Stepwise changes to a nanobody against a bacterial nucleotidyltransferase domain

The starting design was a 122-residue nanobody (VHH) modelled against a bacterial polymerase beta nucleotidyltransferase domain-containing protein. All structures and binding effects here were model predictions, and experiments might show otherwise.

Target: MNKMEYRSVWDERKEEERQRRKSAIEKAELVAKVLKDKYHAKETILFGSLVSRPDFLWCGTDIDLLVKGLNSKKYFKILAEVSALAHPFQIDLIPFEKAMSPIKKRALKEGLRI

Starting binder: EVQLQASGGGFVQPGGSLRLSCAASGATSNIYAIGWFRQAPGKEREFVSAIIYDGRVEHYYADSVKGRFTISRDNSKNTVYLQMNSLRAEDTATYYCAWTPFTRSGLLRTYWGQGTQVTVSS

Predicted structure:
């Protein structure tokens, strides 16, 4: 494989990764709107691999949302609805009130409020 | 990592009963939520029942199954059950269990079982 062919394969992979990330962020924004409008969440913070470089500490899914004011009584009902909206991306909802301190600190520092 | 095995589905007449089981293996400590969902052909997956561990252990049900279905857990077997009584044709669906533990890093992650078919027909 010559230099031009090798570079072209690399460029295609980079563009595919960029488009996947863009699509996942768009889905996360749609989910955040539902959480706030329908389920009255106070804040939603996108964190993890979509907004930070992946490492061992982010053993999460495609979309990780830290949610203030998530009604725990409806946790699985909400998860079912937002999982359908996020398709094909896997999503986890993390209640801010239950998240451990290091995750809160990193999400507040590096996360995107949406 | 959690692995889930759902079972107990089958064919039953209206008014009958079934008990679904969901056996969990792997990292099943520190559970935030355990529950059941269902999906009928051409419909979206919907919530059926949950056990939530949020200070206290609380049990929740979708309105459509309240009073007919009971969720329970046997801690000694790492198994959750769904007792389904007074079954109706509209309960026909593939039933899925879900377990949401805290990960080692303190995140929540939902694991899904394979479905088990419940068919309610005359």

Numbering ran sequentially along each chain, not by an antibody scheme. The binder sat against a target helix, with its A33, F37, F47, A50, A98 and T100 gathered around the target's F76. Binder Y32 lay against target Y75, P95 and K98, while binder D54 formed a hydrogen bond to S72 and a salt bridge to K98. From CDR3, F102 met the target's K98, L107 its F47 and I103, and L108 its Y75, I94 and P95. At each step, a script made replacements in the template, meaning the best design so far.

Step 1 made the replacement V57P in CDR2, which seemed to leave predicted affinity higher. Neither valine nor proline kept a steady hold on the target, so the contacts did not explain the gain. Proline restricts the backbone and may have steadied the loop. This variant became the template.

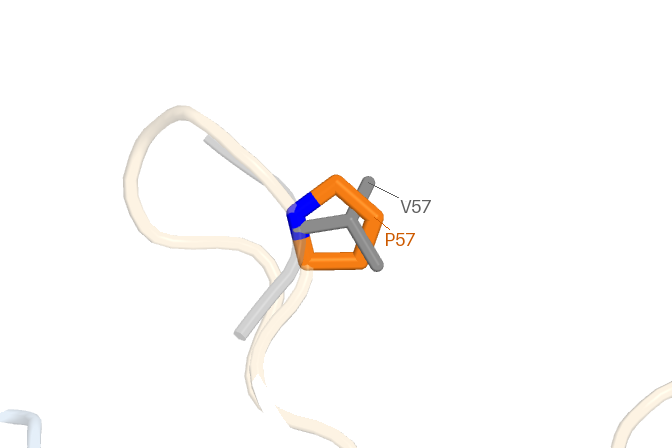
V57P, with no target residue near enough to draw; close-ups show old side chains in gray, new ones in orange and target residues in blue. Only one of the repeated predictions is pictured each time, with dashes for its possible hydrogen bonds; some don't hold up in repeat predictions, and the text doesn't count them.

In step 2, the binder with Y32R in CDR1 and A98V, F102Y and G106P in CDR3 was predicted to be a far weaker hit than the template. It could not be placed reliably on the target. Previously Y32 had rested on target Y75, P95 and K98, A98 on F76 and F102 on K98, while G106 grazed M100 and I103. An arginine near the target's K98 might have been repelled, but no replacement could be singled out.

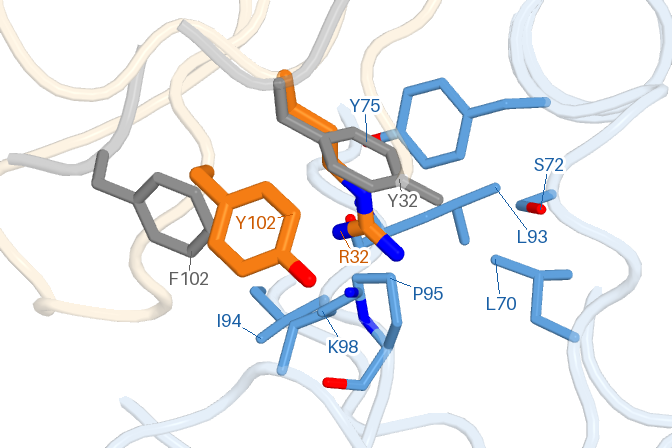
Y32R and F102Y overlaid on the template's pose, near target Y75, P95 and K98.

Step 3 tried R109F in CDR3, which, compared with the template, was predicted to reduce affinity sharply. The arginine had formed salt bridges with the target's D62 and D92, and the variant had no dependable pose. This acidic patch probably suited a flexible, positively charged side chain much better than a rigid, uncharged ring.

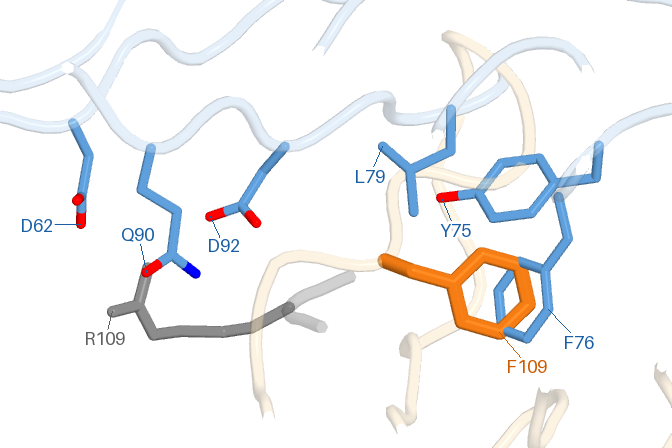
R109F overlaid on the template's pose, near target D62, Q90 and D92.

In step 4, CDR3 was changed by T100P, S105L, L107M and L108I, and what followed for modelled binding was severe impairment. T100 had touched target Y75, S105 had brushed I103, L107 had lain on F47 and I103, and L108 on I94 and P95. The model gave no trustworthy arrangement for the variant. The loop may have been reshaped, though the cause was not isolated.

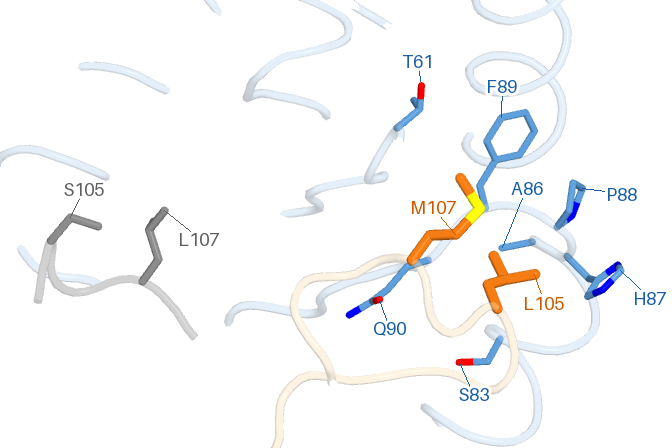
S105L and L107M overlaid on the template's pose, with target T61, S83, H87 and F89.

Step 5 introduced F102W in CDR3, and predicted affinity appeared to end up higher. Phenylalanine had reached only the target's K98, whereas tryptophan also covered I94 and A99. The broader indole ring plausibly buried more of this nonpolar surface while still lying along the lysine's hydrocarbon stem. W102 was carried forward in the new template.

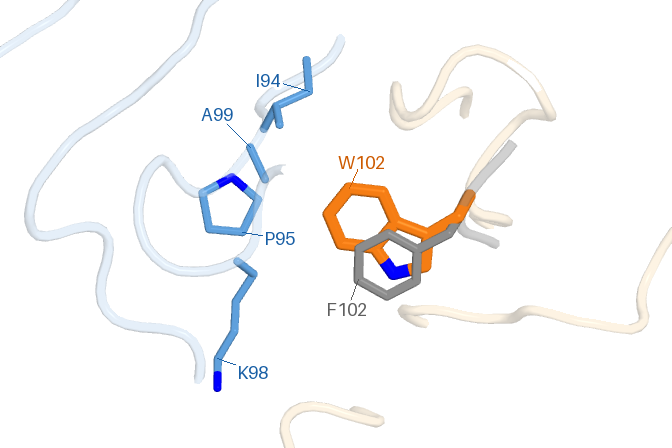
F102W beside target I94, P95, K98 and A99.

At step 6, the binder carrying Y32W and G35V in CDR1 with A98I and L107W in CDR3 came out as a much weaker predicted hit. No convincing complex emerged. Y32 had sat on target Y75 and P95, G35 just within reach of F76, A98 against F76, and L107 on F47 and I103. Every replacement added bulk, so crowding, particularly around the target's F76, was a reasonable guess.

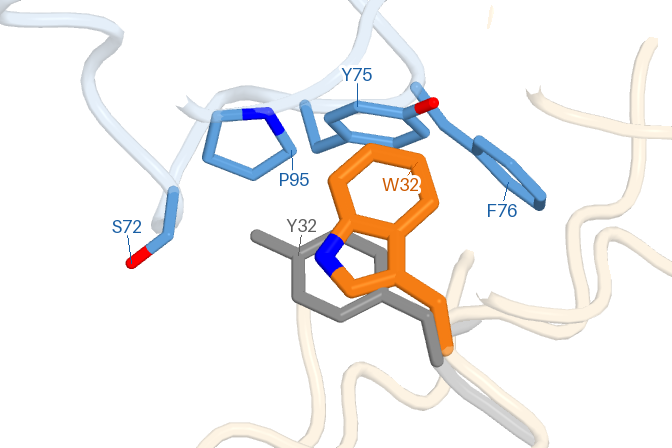
Y32W overlaid on the template's pose, near target S72, Y75, F76 and P95.

In step 7, I34E in CDR1 was predicted to reduce affinity relative to the template. Both side chains made only glancing contact with the target's F76, so the interface offered no explanation. This position usually faces a nanobody's core, where a charge could be uncomfortable. The template was kept.

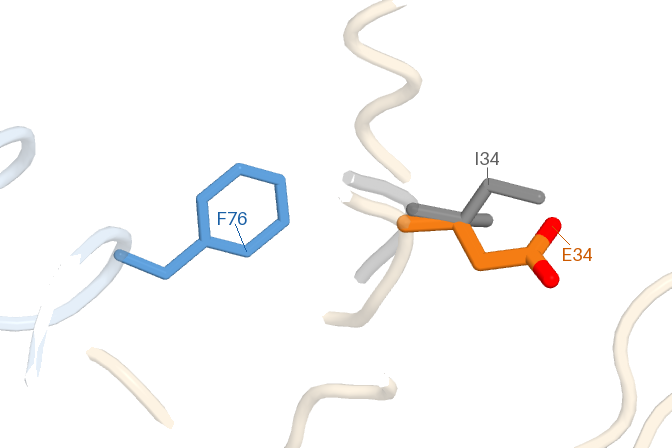
I34E near target F76.

Step 8 changed the binder by Y32R and G35Y in CDR1, D54G in CDR2 and T100S in CDR3, and the computed result was a large loss of binding. The variant's position on the target was uncertain. Y32 had met target Y75 and P95, T100 had met F76, and G35 had skimmed it. Glycine could not reproduce the side-chain bonding of D54 to target S72 and K98, but that was only one candidate cause.

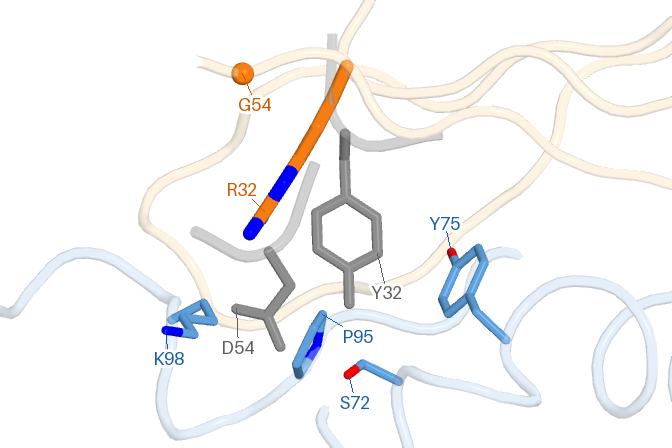
Y32R and D54G overlaid on the template's pose, near target S72, Y75, P95 and K98.

Step 9 combined S29E and I34E in CDR1 with W102F and S105G in CDR3, which seemed to leave predicted affinity far lower. Position 29 stayed off the target, and positions 34 and 105 remained marginal. F102 kept target K98 but gave up I94 and A99. Binder T100 picked up Y75, while T110 lost a backbone hydrogen bond to the target's D92. The drop agreed with steps 5 and 7, although each replacement's share was unknown.

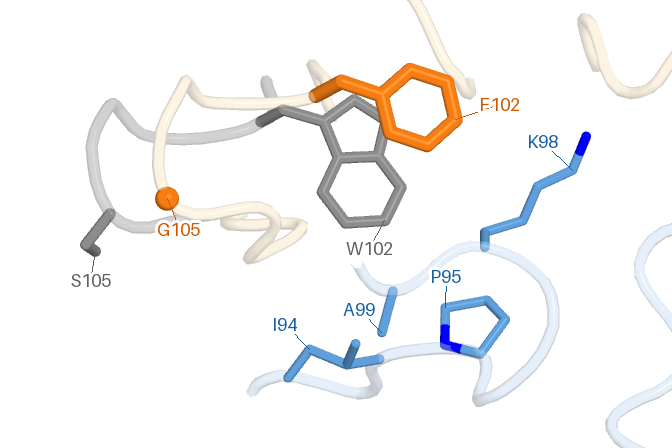
W102F and S105G, with target I94, P95, K98 and A99.

In step 10, the binder with Y32F in CDR1 and T100S, W102F and L107I in CDR3 was a weaker predicted hit than the template. F32 added target S72 and K98 to its contacts, and S100 stayed on F76. F102 again shrank back to K98, and I107 left target F47 and I103 for W58. Binder R109 lost its salt bridge to D62, and T110 its hydrogen bond to D92. The wider reach at position 32 apparently did not offset the CDR3 changes.

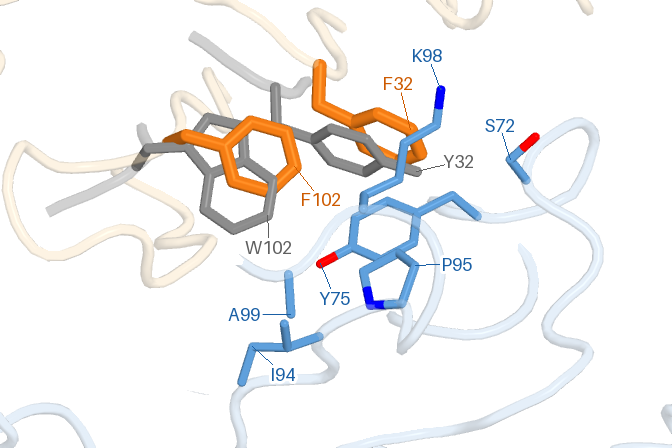
Y32F and W102F, with target S72, Y75, I94, P95, K98 and A99.

Step 11 tested P101M in CDR3, which was predicted to preserve the template's affinity. Neither residue engaged the target steadily. Nearby, binder T100 gained contact with target Y75 as A33 lost it. The loop seemed not to need proline's rigidity here, and the template stayed as it was.

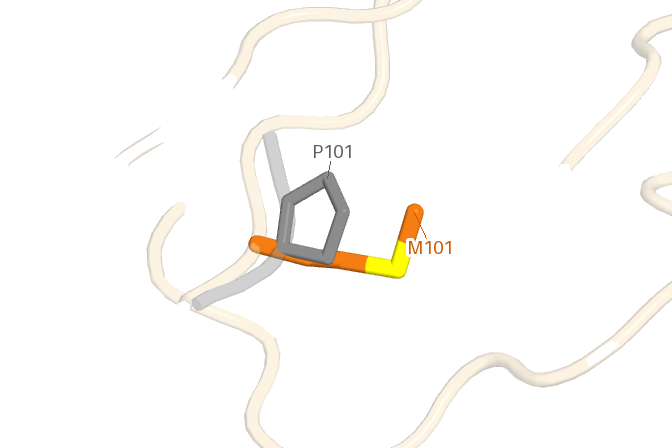
P101M, with no target residue near enough to draw.

In step 12, the binder was changed by L107S in CDR3, with no clear net effect on computed binding. Leucine had nestled against the target's F47 and I103, whereas serine only grazed those residues and I94. Binder W102 also slipped off I94. This hydrophobic contact apparently contributed less than its appearance suggested. The template retained leucine.

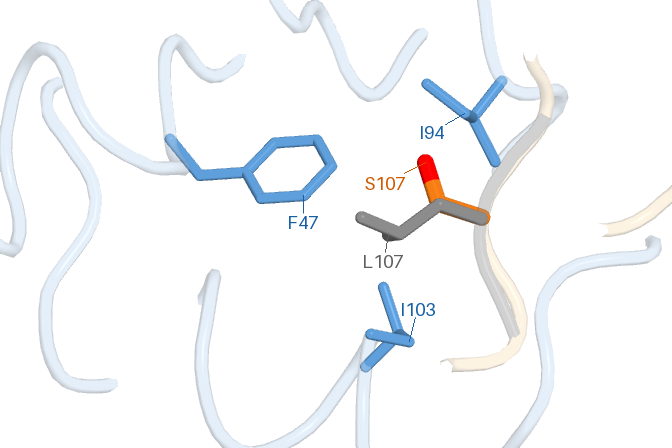
L107S beside target F47, I94 and I103.

Step 13 brought together I34E in CDR1 and P101M, L108A and R109K in CDR3, and appeared to leave predicted affinity higher. E34 still skimmed target F76, and M101 stayed clear. A108 kept I94 but released P95. K109 lay against D92 without the arginine's salt bridges to D62 and D92. Elsewhere, binder W102 gained P95, L107 gained I94 and T100 gained Y75.

Alone, I34E had scored worse and P101M about even, which pointed toward positions 108 and 109 or the combination. The smaller alanine may have let its neighbours settle onto the target's strand while lysine kept a positive charge by D92, but neither was tested separately. All four replacements entered the template.

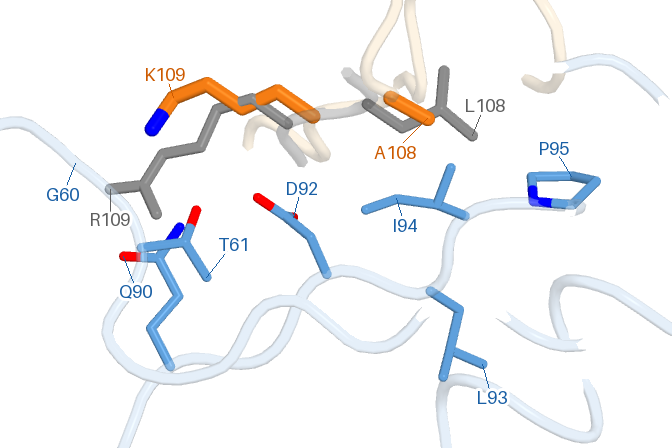
L108A and R109K, with target Q90, D92, I94 and P95.

At step 14, the binder with A33W in CDR1, A50W and D54H in CDR2, and T100V in CDR3 was predicted to be a far weaker hit. Its docking was unresolved. Both alanines had sat against target F76, with A33 and T100 touching Y75. Tryptophans could have filled the space that F76 occupied, and histidine lacked the negative charge that had paired D54 with target K98. These possibilities could not be separated.

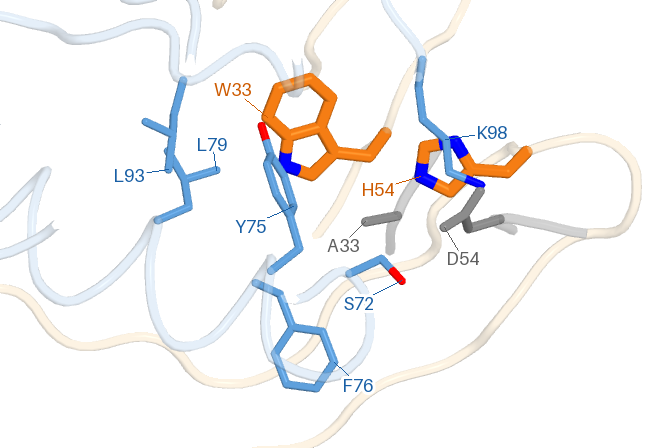
D54H and A33W overlaid on the template's pose, near target S72, Y75, F76 and K98.

In step 15, G106M in CDR3 was predicted to reduce affinity compared with the template. Glycine had lightly touched the target's A99, M100 and I103, and methionine made firmer contact with M100. That added packing brought no net benefit, perhaps because the loop relied on glycine's compactness or backbone freedom. G106 was retained.

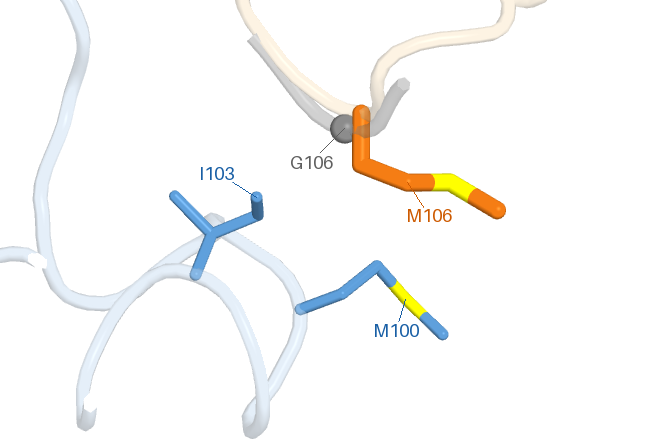
G106M beside target M100 and I103.

Step 16 altered the binder by E58Y in CDR2 and S105P, G106S and A108G in CDR3, and modelled binding was heavily impaired. Position 58 remained out of contact. P105 settled on target M100 and P102, S106 brushed target P102, I103 and R106, and G108 loosened from I94. Binder Y32 gained K98 and I52 gained Y75, but D54 lost its hold on S72 and L107 left target F47. A changed CDR3 backbone may have shifted the whole binder.

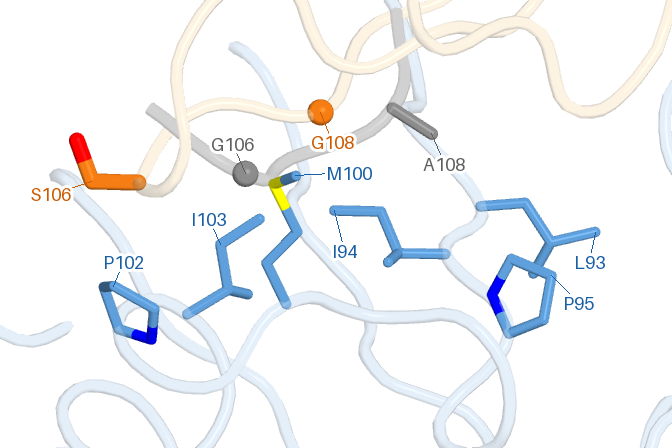
A108G and G106S, with target I94, P95, M100, P102 and I103.

Step 17 applied G35R in CDR1, I52L and D54S in CDR2, and L107W in CDR3, seemingly leaving predicted affinity far lower. The model found no credible placement. G35 had bordered target F76, I52 and D54 had met S72, and L107 had covered F47, I94 and I103. Bulk beside F76 and loss of the aspartate's salt bridge to K98 were again plausible causes, neither of them isolated.

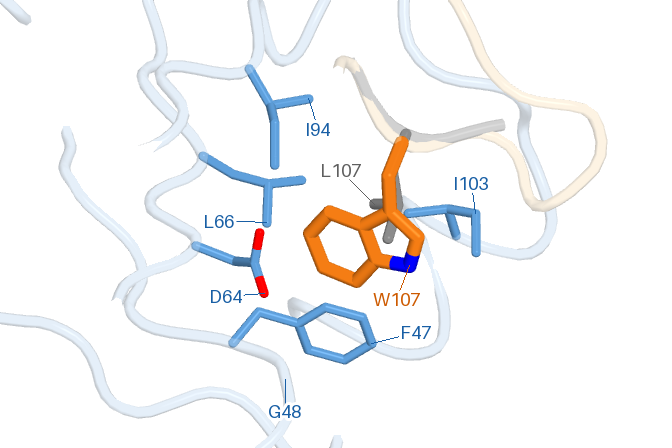
L107W overlaid on the template's pose, near target F47, I94 and I103.

In step 18, the binder with S105F in CDR3 was a predicted hit comparable to the template. Serine had just reached the target's I103, while phenylalanine lay against its F56 and L57. Binder L107 lost I94, so one hydrophobic contact may simply have been traded for another. The replacement was not adopted.

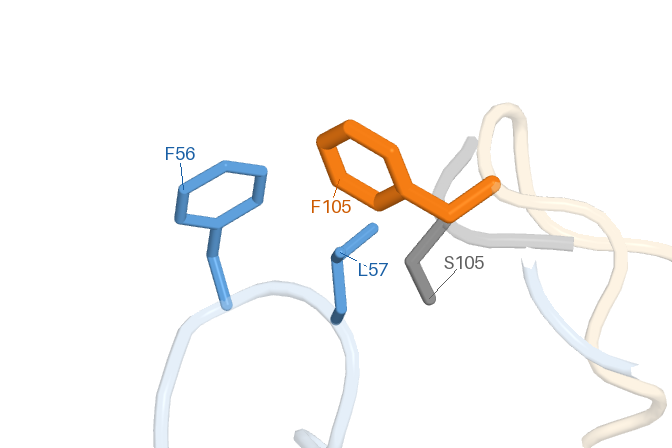
S105F beside target F56 and L57.

The best design overall was the one from step 13, carrying I34E, V57P, P101M, F102W, L108A and R109K. It was predicted to bind far better than the start, with a confidently modelled interface.

Final binder: EVQLQASGGGFVQPGGSLRLSCAASGATSNIYAEGWFRQAPGKEREFVSAIIYDGRPEHYYADSVKGRFTISRDNSKNTVYLQMNSLRAEDTATYYCAWTMWTRSGLAKTYWGQGTQVTVSS

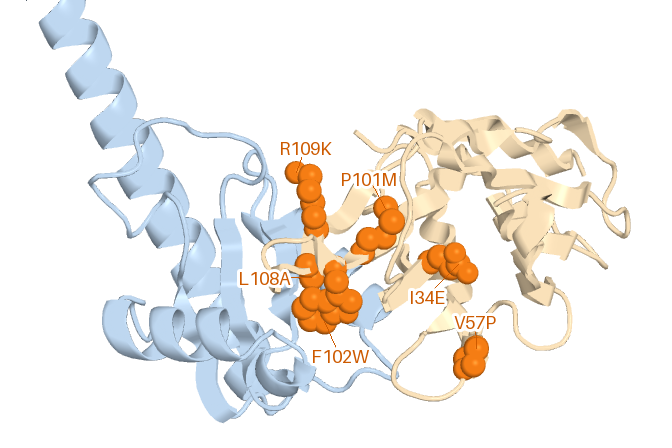
The final complex, with the target pale blue, the binder pale orange and side chains differing from the start as orange spheres.

For this target, the predictions favored a binder that cradled the helix at Y75 and F76, using aromatic Y32, F37 and F47 alongside small A33, G35, A50 and A98. They also favored keeping D54 beside the target's S72 and K98. Variants that enlarged those small residues or removed the aspartate all fared badly, though always with other replacements present.

The clearest single-position preferences lay in CDR3: a broad tryptophan at 102 over the target's I94, P95, K98 and A99, glycine at 106, and a positive side chain at 109 facing D92. Alanine at 108 belonged to the best combination, and the backbone of T110 bonded to target D92. Proline at 57 in CDR2 helped without steady contact, while positions 101, 105 and 107 each tolerated a very different residue. The predictions argued against phenylalanine at the acidic patch, methionine at 106, glutamate at 34 on its own and, more tentatively, added bulk around the target's F76.